Q: The target is a coat protein from Leviviricetes, a class of RNA bacteriophages, and the binder is a nanobody.

Target sequence: MAIGDPITFAYDGANITLNRTGWGSYSSVYEGVATGLALKLSFKHTIPAIGADGESHLVRLDVDHFDTTTLAFLRRTSAWISTRTDGLPQDNENSEDAMEALVDFLTDGNITKVVGRQS

Starting nanobody: QVQLQESGGGLVQAGGSLRLSCAASRSLNDDVIYNWYRQPPGMQRELVATIAGTLFTRYADSVKGRFTISRDRARNTVYLQMNSLKPEDTGVYYCNAIEPDEDGEPYTEYWGQGTQVTVSS

Here is the predicted structure of the unmutated complex.
């Protein structure tokens, strides 16, 4: 089952439409734009052969910032979440549990602490 | 090291069209940012157009509606289609690429050597 196209994505208090602009066997890329911003949401999966281990899943956001007067690229800000398991398909529940726990921990307050270099 | 090679410049009459090409010597990361700059005679270099990803394009006010930046990922080439050219579009046009690494930091900037565009009245 594929993630939908388009995705409505909230960024800095605004909804941005992300359209699928690329895909591979176990990857996809969605892009959106706003004033002075180019957003890219990427999905990448490493699926082992039957009987092998080392499954991983990545969700990544890249935001490119541009000066709205000069048009020049200023900086890229990125954030991602990834899971990895050594195991067979039954590890999907464990991967879900880990990702859900991490997402639940990352409240607005805890995100502010992490970005503020608190640990 | 990446080499950017511009081509397609030349002499054209006002109202005419040119298509500039910029070929990269190797495949750049998919999230590379390409820019076209120009340097008019006796003036500072100015950004003309930018393309990032598939959907993000921006243009200087002086060229909006006349110029189109585009990218051919398979050929590692970026283009600038210039229509309705005016004498004030005369200058040396430079290709520029900003390639972030896979982690989004740090990035490397590449410049071409430029191609002359001359628009006669």
């Amino acid at each position: 089952m594929a993630i939908g196209d388009p995705i409505t994505f909230a960024y800095d208090g605004a909804n941005i439409t992300l359209n699928r602009t690329g895909w591979g066997s176990y990857s996809s890329v969605y892009e959106g734009v706003a004033t002075g911003l180019a957003l890219k949401l990427s999905f990448k999966h490493t699926i082992p052969a039957i009987g092998a281990d080392g499954e991983s899943h990545l969700v990544r956001l890249d935001v490119d910032h541009f000066d709205t007067t000069t048009l020049a690229f200023l900086r890229r800000t990125s954030a991602w979440i990834s899971t990895r398991t050594d195991g067979l398909p039954q590890d999907n529940e464990n991967s879900e549990d880990a990702m859900e726990a991490l997402v639940d921990f990352l409240t607005d307050g805890n995100i502010t602490k992490v970005v503020g270099r608190q640990s | 090291q990446v080499q950017l090679q511009e081509s397609g410049g030349g002499l054209v009459q006002a109202g005419g069209s040119l298509r500039l090409s910029c070929a990269a010597s190797r495949s750049l990361n998919d999230d590379v940012i390409y820019n076209w700059y120009r340097q008019p005679p006796g003036m500072q270099r100015e950004l003309v157009a930018t393309i990032a990803g598939t959907l993000f394009t921006r243009y200087a006010d002086s060229v909006k509606g006349r110029f189109t930046i585009s990218r051919d990922r398979a050929r590692n080439t970026v283009y600038l289609q210039m229509n309705s050219l005016k004498p004030e579009d005369t200058g040396v046009y430079y290709c520029n690429a900003i390639e972030p690494d896979e982690d989004g930091e740090p990035y490397t900037e590449y410049w071409g050597q430029g191609t002359q565009v001359t628009v006669s009245s």

What is the site like?

A: It consists of beta strands and adjoining loops. Target Val33, Leu37, Ala38, Phe66, Leu71 and Phe73 offer nonpolar surface, while Glu31, Lys40 and Arg76 supply charges. All structures and binding outcomes here are computed, and none has been tested experimentally. Numbering runs sequentially along each chain, without an antibody scheme.

Q: With the starting nanobody as the working design, what does the CDR2 swap Phe56Asp do?

A: Binder Phe56 rests against target Val33, Leu37, Ala38 and Phe66. The mutant is predicted to bind far worse and has no reliable pose. Replacing a ring with a short carboxylate probably sacrifices packing and puts a charge on a nonpolar patch.

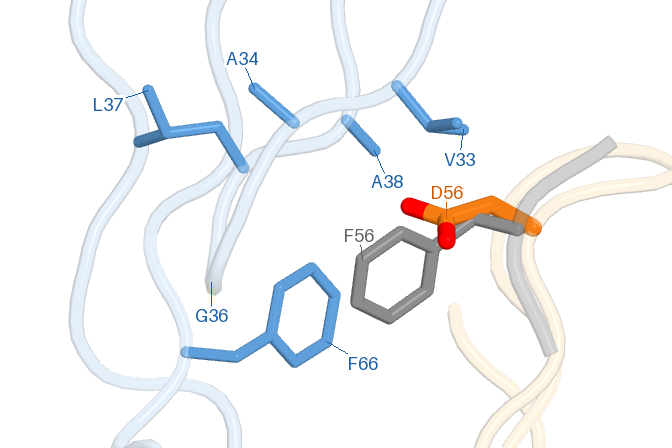
Phe56Asp laid onto the earlier pose near target Val33, Leu37, Ala38 and Phe66, with the old side chain gray, the new one orange and target residues blue. Here and below, any dashes link polar atoms that lie close in one sampled model; the text goes by what most predictions agree on, which may be fewer bonds.

Q: What about Ala52Tyr+Leu55Met?

A: In CDR2, Ala52 touches target Phe66, and Leu55 meets target Thr21 and Glu31, with a backbone hydrogen bond to the latter. The calculation strongly disfavors the pair and cannot place the nanobody with confidence. Tyrosine may be too bulky, though either swap could be responsible.

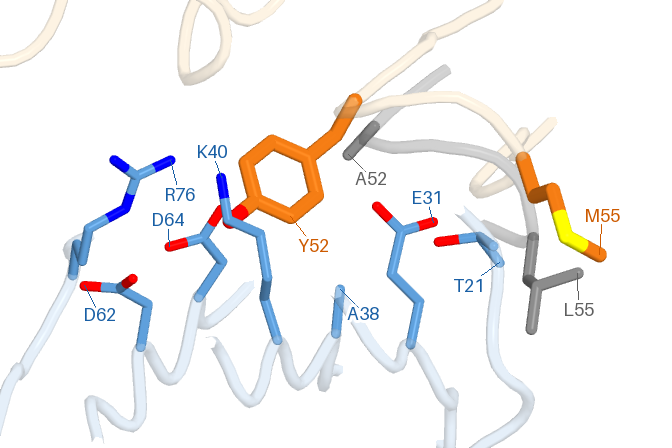
Ala52Tyr+Leu55Met, with target Thr21, Glu31, Lys40 and Asp64.

Q: And Thr54Leu+Phe56His+Tyr59Trp, all in CDR2?

A: Binder Thr54 touches target Thr21 and hydrogen-bonds to Glu31, binder Phe56 covers the nonpolar patch, and binder Tyr59 grazes target Leu71. These swaps are predicted to impair binding severely, leaving the pose uncertain. Losing the hydroxyl and introducing the more polar histidine could both contribute.

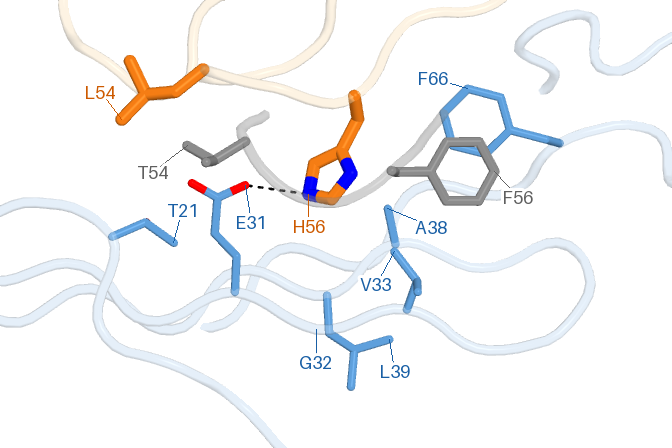
Thr54Leu+Phe56His, with target Thr21, Glu31, Val33 and Phe66.

Q: How does Ile33Val+Asp103Tyr fare?

A: Ile33 in CDR1 lies against target Phe66 and Phe73, while Asp103 in CDR3 only brushes target Arg60 and Trp80. The pair is predicted to destabilize the complex greatly, and no dependable pose emerges. Valine may leave a gap, or tyrosine may crowd the interface.

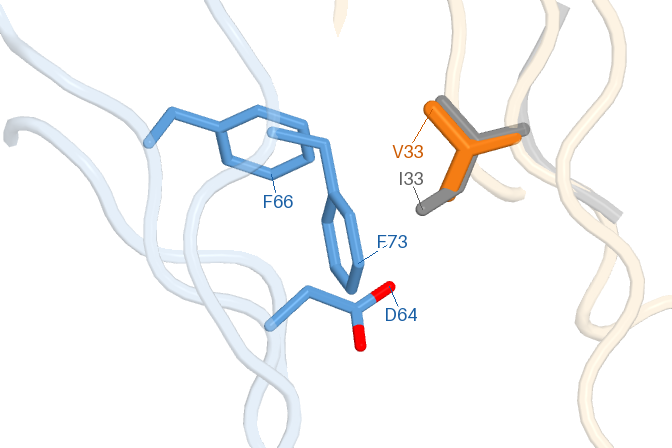
Ile33Val, with target Asp64, Phe66 and Phe73.

Q: What happens with Ile33Asp+Leu55Pro+Tyr59Ala?

A: The old residues meet, respectively, the two target phenylalanines, target Thr21 and Glu31, and, faintly, target Leu71. Predicted binding is much worse, with no trustworthy placement. Charge beside aromatic rings and a proline constraining CDR2 are both plausible causes, but their effects cannot be separated.

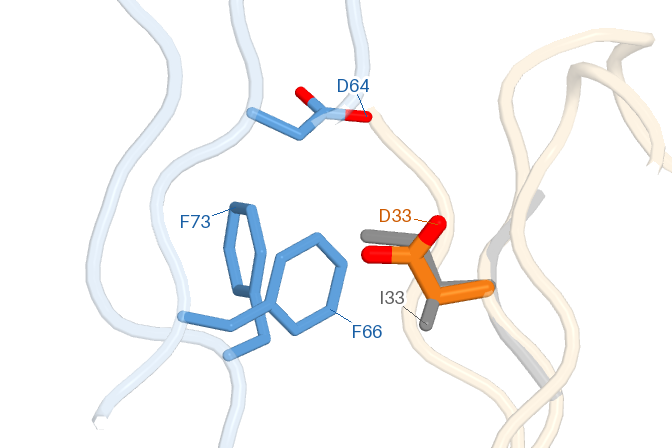
Ile33Asp laid onto the earlier pose, with target Asp64, Phe66 and Phe73.

Q: And Ala52Thr by itself?

A: The binder's alanine sits against target Phe66. Threonine is heavily disfavored by the calculation, which finds no convincing pose. The space probably fits a methyl group but not a branched side chain.

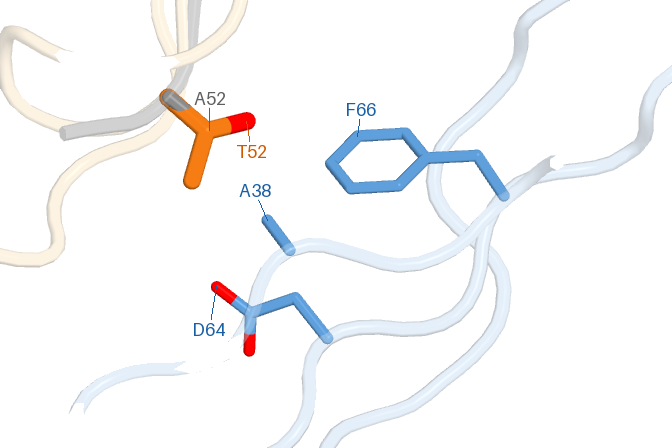
Ala52Thr laid onto the earlier pose, with target Ala38, Asp64 and Phe66.

Q: What does Phe56Tyr do?

A: The binder's phenylalanine covers target Val33, Leu37, Ala38 and Phe66. Tyrosine is predicted to improve binding, and this mutant becomes the working design. The ring keeps those partners, and binder Pro100 gains contact with target Phe73. Preserving the aromatic shape likely explains the fit, though the contacts show no specific role for the hydroxyl.

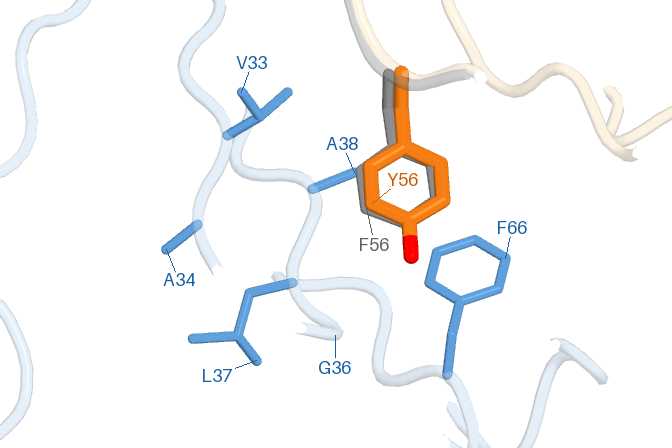
Phe56Tyr, with target Val33, Gly36, Leu37, Ala38 and Phe66.

Q: How about Leu55His+Tyr56Lys+Tyr107Arg?

A: Binder Leu55 touches target Thr21 and Glu31, binder Tyr56 occupies the nonpolar patch, and Tyr107 in CDR3 leans on target Phe73. This mutant is predicted to bind far worse than the working design, and its pose is unresolved. Two positive charges probably make poor substitutes for rings on hydrophobic surface.

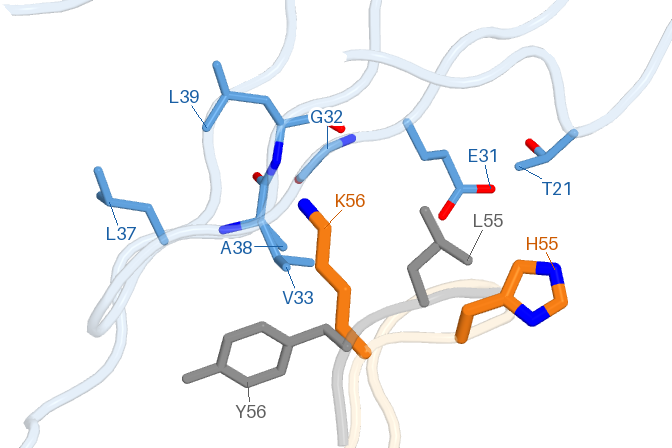
Leu55His+Tyr56Lys laid onto the earlier pose, with target Thr21, Glu31, Val33 and Leu37.

Q: And Ile33Met+Tyr56Ile+Pro100Trp?

A: Binder Ile33 meets target Phe66 and Phe73, binder Tyr56 covers its patch, and Pro100 in CDR3 touches target Phe73 and Arg76. The calculation strongly disfavors the combination. Methionine and tryptophan retain their predecessors' partners, but binder Ile56 reaches only target Ala38. Binder Arg58 also shifts from target Leu71 to Phe66 and the Leu37 backbone. Poorer coverage of the patch is a likely cause, though not an isolated one.

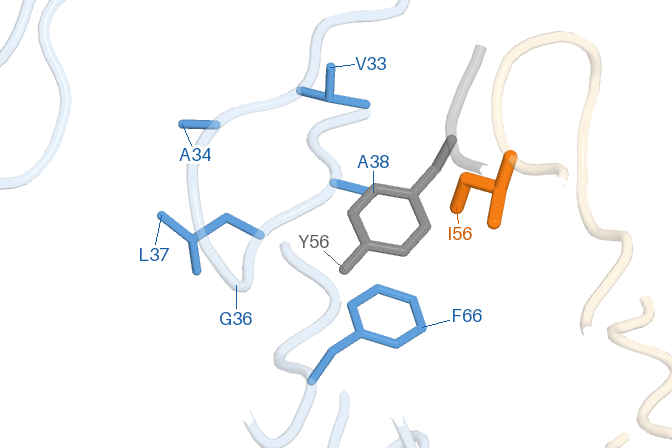
Tyr56Ile, with target Val33, Leu37, Ala38 and Phe66.

Q: What comes of Gly53Tyr+Tyr56Val+Pro100Ile?

A: Gly53 in CDR2 skims target Glu31, binder Tyr56 fills the patch, and binder Pro100 meets target Phe73 and Arg76. The swaps are predicted to impair binding greatly, with no credible pose. Valine may be too short for the patch, and glycine's position may lack room for a ring.

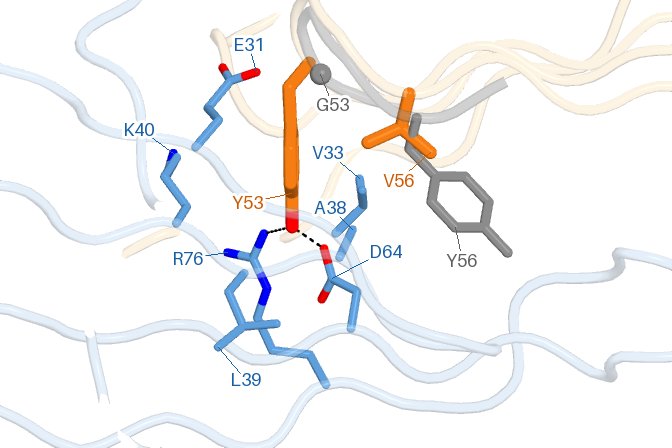
Gly53Tyr+Tyr56Val, with target Glu31, Val33, Ala38 and Lys40.

Q: What about Ala52Val?

A: Binder Ala52 still adjoins target Phe66. Valine is predicted to destabilize the complex severely, and the placement becomes unreliable. Since nonpolar valine fares like threonine, size or branching is a likelier problem than polarity.

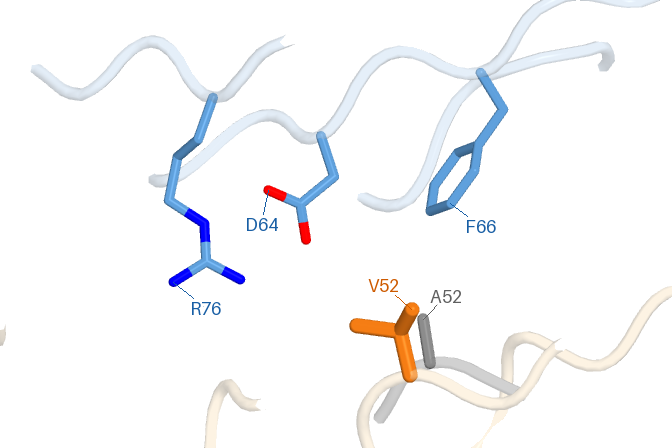
Ala52Val, with target Asp64, Phe66 and Arg76.

Q: How does Asp31Ser fare?

A: Asp31 in CDR1 forms salt bridges with target Lys40 and Arg76. The mutant is predicted to bind worse. Serine hydrogen-bonds to both, but a neutral hydroxyl probably cannot replace the charge attraction. Binder Pro100 also loses target Phe73, and binder Glu102 stops packing against target Arg60.

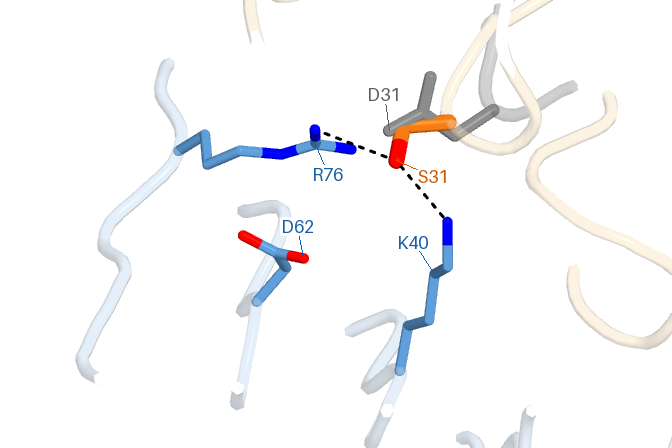
Asp31Ser, with target Lys40, Asp62 and Arg76.

Q: And Thr54Ser?

A: Binder Thr54 touches target Thr21 and makes backbone and side-chain hydrogen bonds to target Glu31. Predicted binding is essentially unchanged, so the working design stays. Serine keeps these interactions, although binder Pro100 loses target Phe73. Threonine's methyl group appears dispensable.

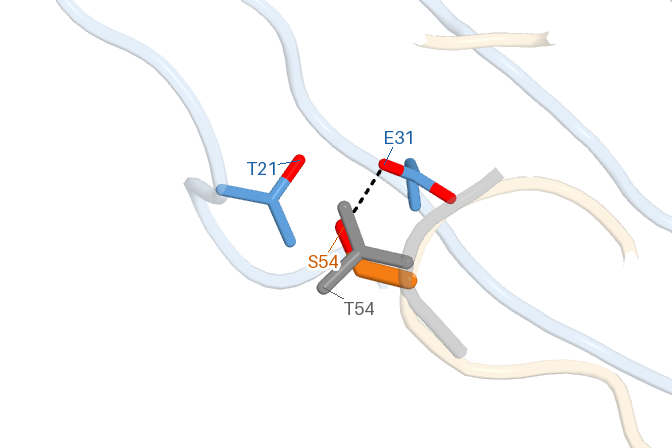
Thr54Ser, with target Thr21 and Glu31.

Q: What about Thr54Ser+Arg58Ala+Tyr107Phe?

A: Binder Thr54 engages target Thr21 and Glu31, Arg58 in CDR2 lies against target Leu71, and binder Tyr107 meets target Phe73. The calculation favors this mutant, and all three swaps enter the working design. Serine keeps the hydrogen bonds, alanine scarcely reaches Leu71, and phenylalanine stays on Phe73. As serine alone is neutral, the gain may come from removing a long charged chain or a hydroxyl near nonpolar surface, but the contacts do not settle it.

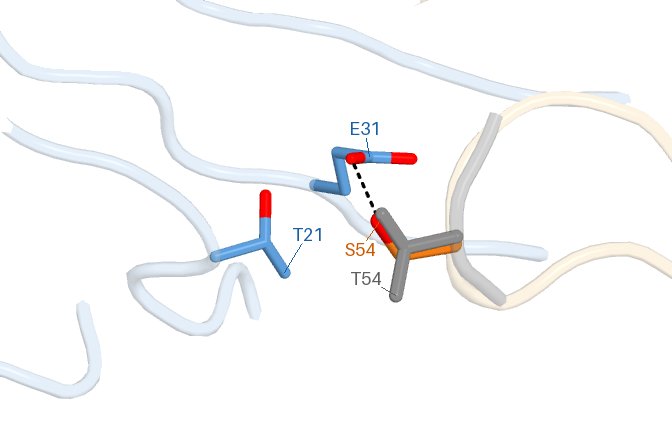
Thr54Ser within the triple mutant, with target Thr21 and Glu31.

Q: What does Ile98Leu+Glu105Phe do in CDR3?

A: Binder Ile98 touches target Phe73, while binder Glu105 has no consistent partner. The pair is predicted to stabilize the complex and joins the working design. Leucine stays on Phe73, and the new phenylalanine lies against target Arg76 and Ser78. Target Arg76 also gains packing from binder Phe107 and a backbone hydrogen bond with binder Gly104. Target Arg60 trades its salt bridge with binder Glu102 for a backbone hydrogen bond with binder Asp103. An aromatic ring suits arginine's flat, charged group, which may explain the gain, though leucine could contribute.

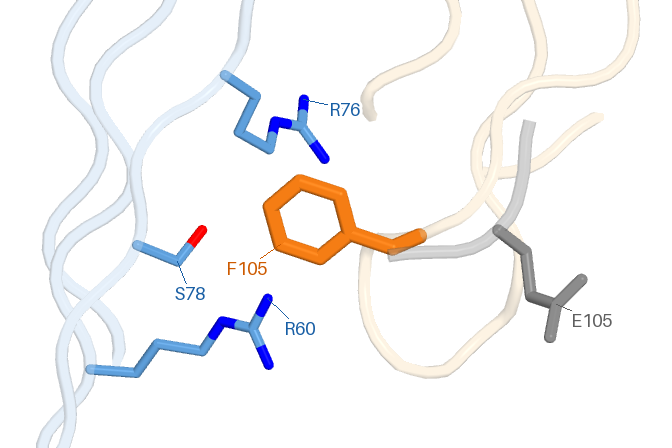
Glu105Phe, with the old binder laid onto the new pose beside target Arg60, Arg76 and Ser78.

Q: And Asp31His+Leu55Gln+Phe105His?

A: Binder Asp31 pairs with target Lys40 and Arg76, binder Leu55 meets target Thr21 and Glu31, and binder Phe105 covers target Arg76 and Ser78. The mutant is predicted to bind far worse. Binder His31 touches target Lys40, Asp62 and Arg76, hydrogen-bonding to the last, but the salt bridges vanish. Glutamine loses target Thr21, while binder His105 keeps target Arg76 and hydrogen-bonds to Ser78. The new polar contacts probably fail to repay the lost charge pairing and hydrophobic packing.

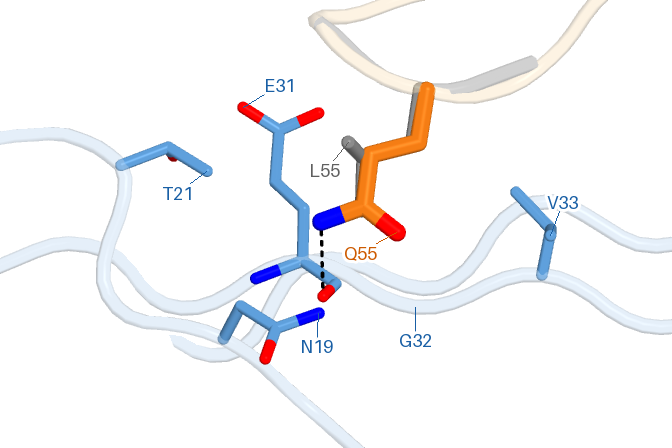
Leu55Gln, with target Asn19, Thr21, Glu31 and Val33.

Q: Which design comes out best overall?

A: It carries Thr54Ser+Phe56Tyr+Arg58Ala+Ile98Leu+Glu105Phe+Tyr107Phe. It is predicted to bind far better than the starting nanobody, with a confidently modelled interface.

Its sequence: QVQLQESGGGLVQAGGSLRLSCAASRSLNDDVIYNWYRQPPGMQRELVATIAGSLYTAYADSVKGRFTISRDRARNTVYLQMNSLKPEDTGVYYCNALEPDEDGFPFTEYWGQGTQVTVSS

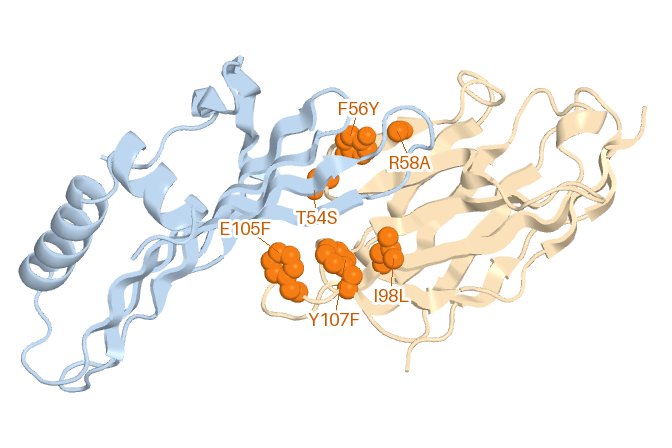
The final complex, with the target pale blue, the binder pale orange and side chains that differ from the start as orange spheres.

Q: So what does this target want from a binder?

A: Single swaps give the clearest guidance. The predictions favor a large aromatic ring at binder position 56, preferably tyrosine, over target Val33, Leu37, Ala38 and Phe66. They also favor small alanine at 52 beside target Phe66, and aspartate at 31 facing target Lys40 and Arg76. At binder position 54, either serine or threonine supplies a hydroxyl for target Glu31.

Combined swaps suggest, less firmly, surrounding target Phe73 with hydrophobic binder residues Ile33, Leu98 and Phe107, placing binder Phe105 against target Arg76, and keeping binder Leu55 by target Thr21. The binder's arginine at 58 seems unnecessary.

The predictions disfavor enlarging binder position 52, removing the negative charge at 31, and putting charged or undersized side chains where the binder's rings cover the target's nonpolar surface.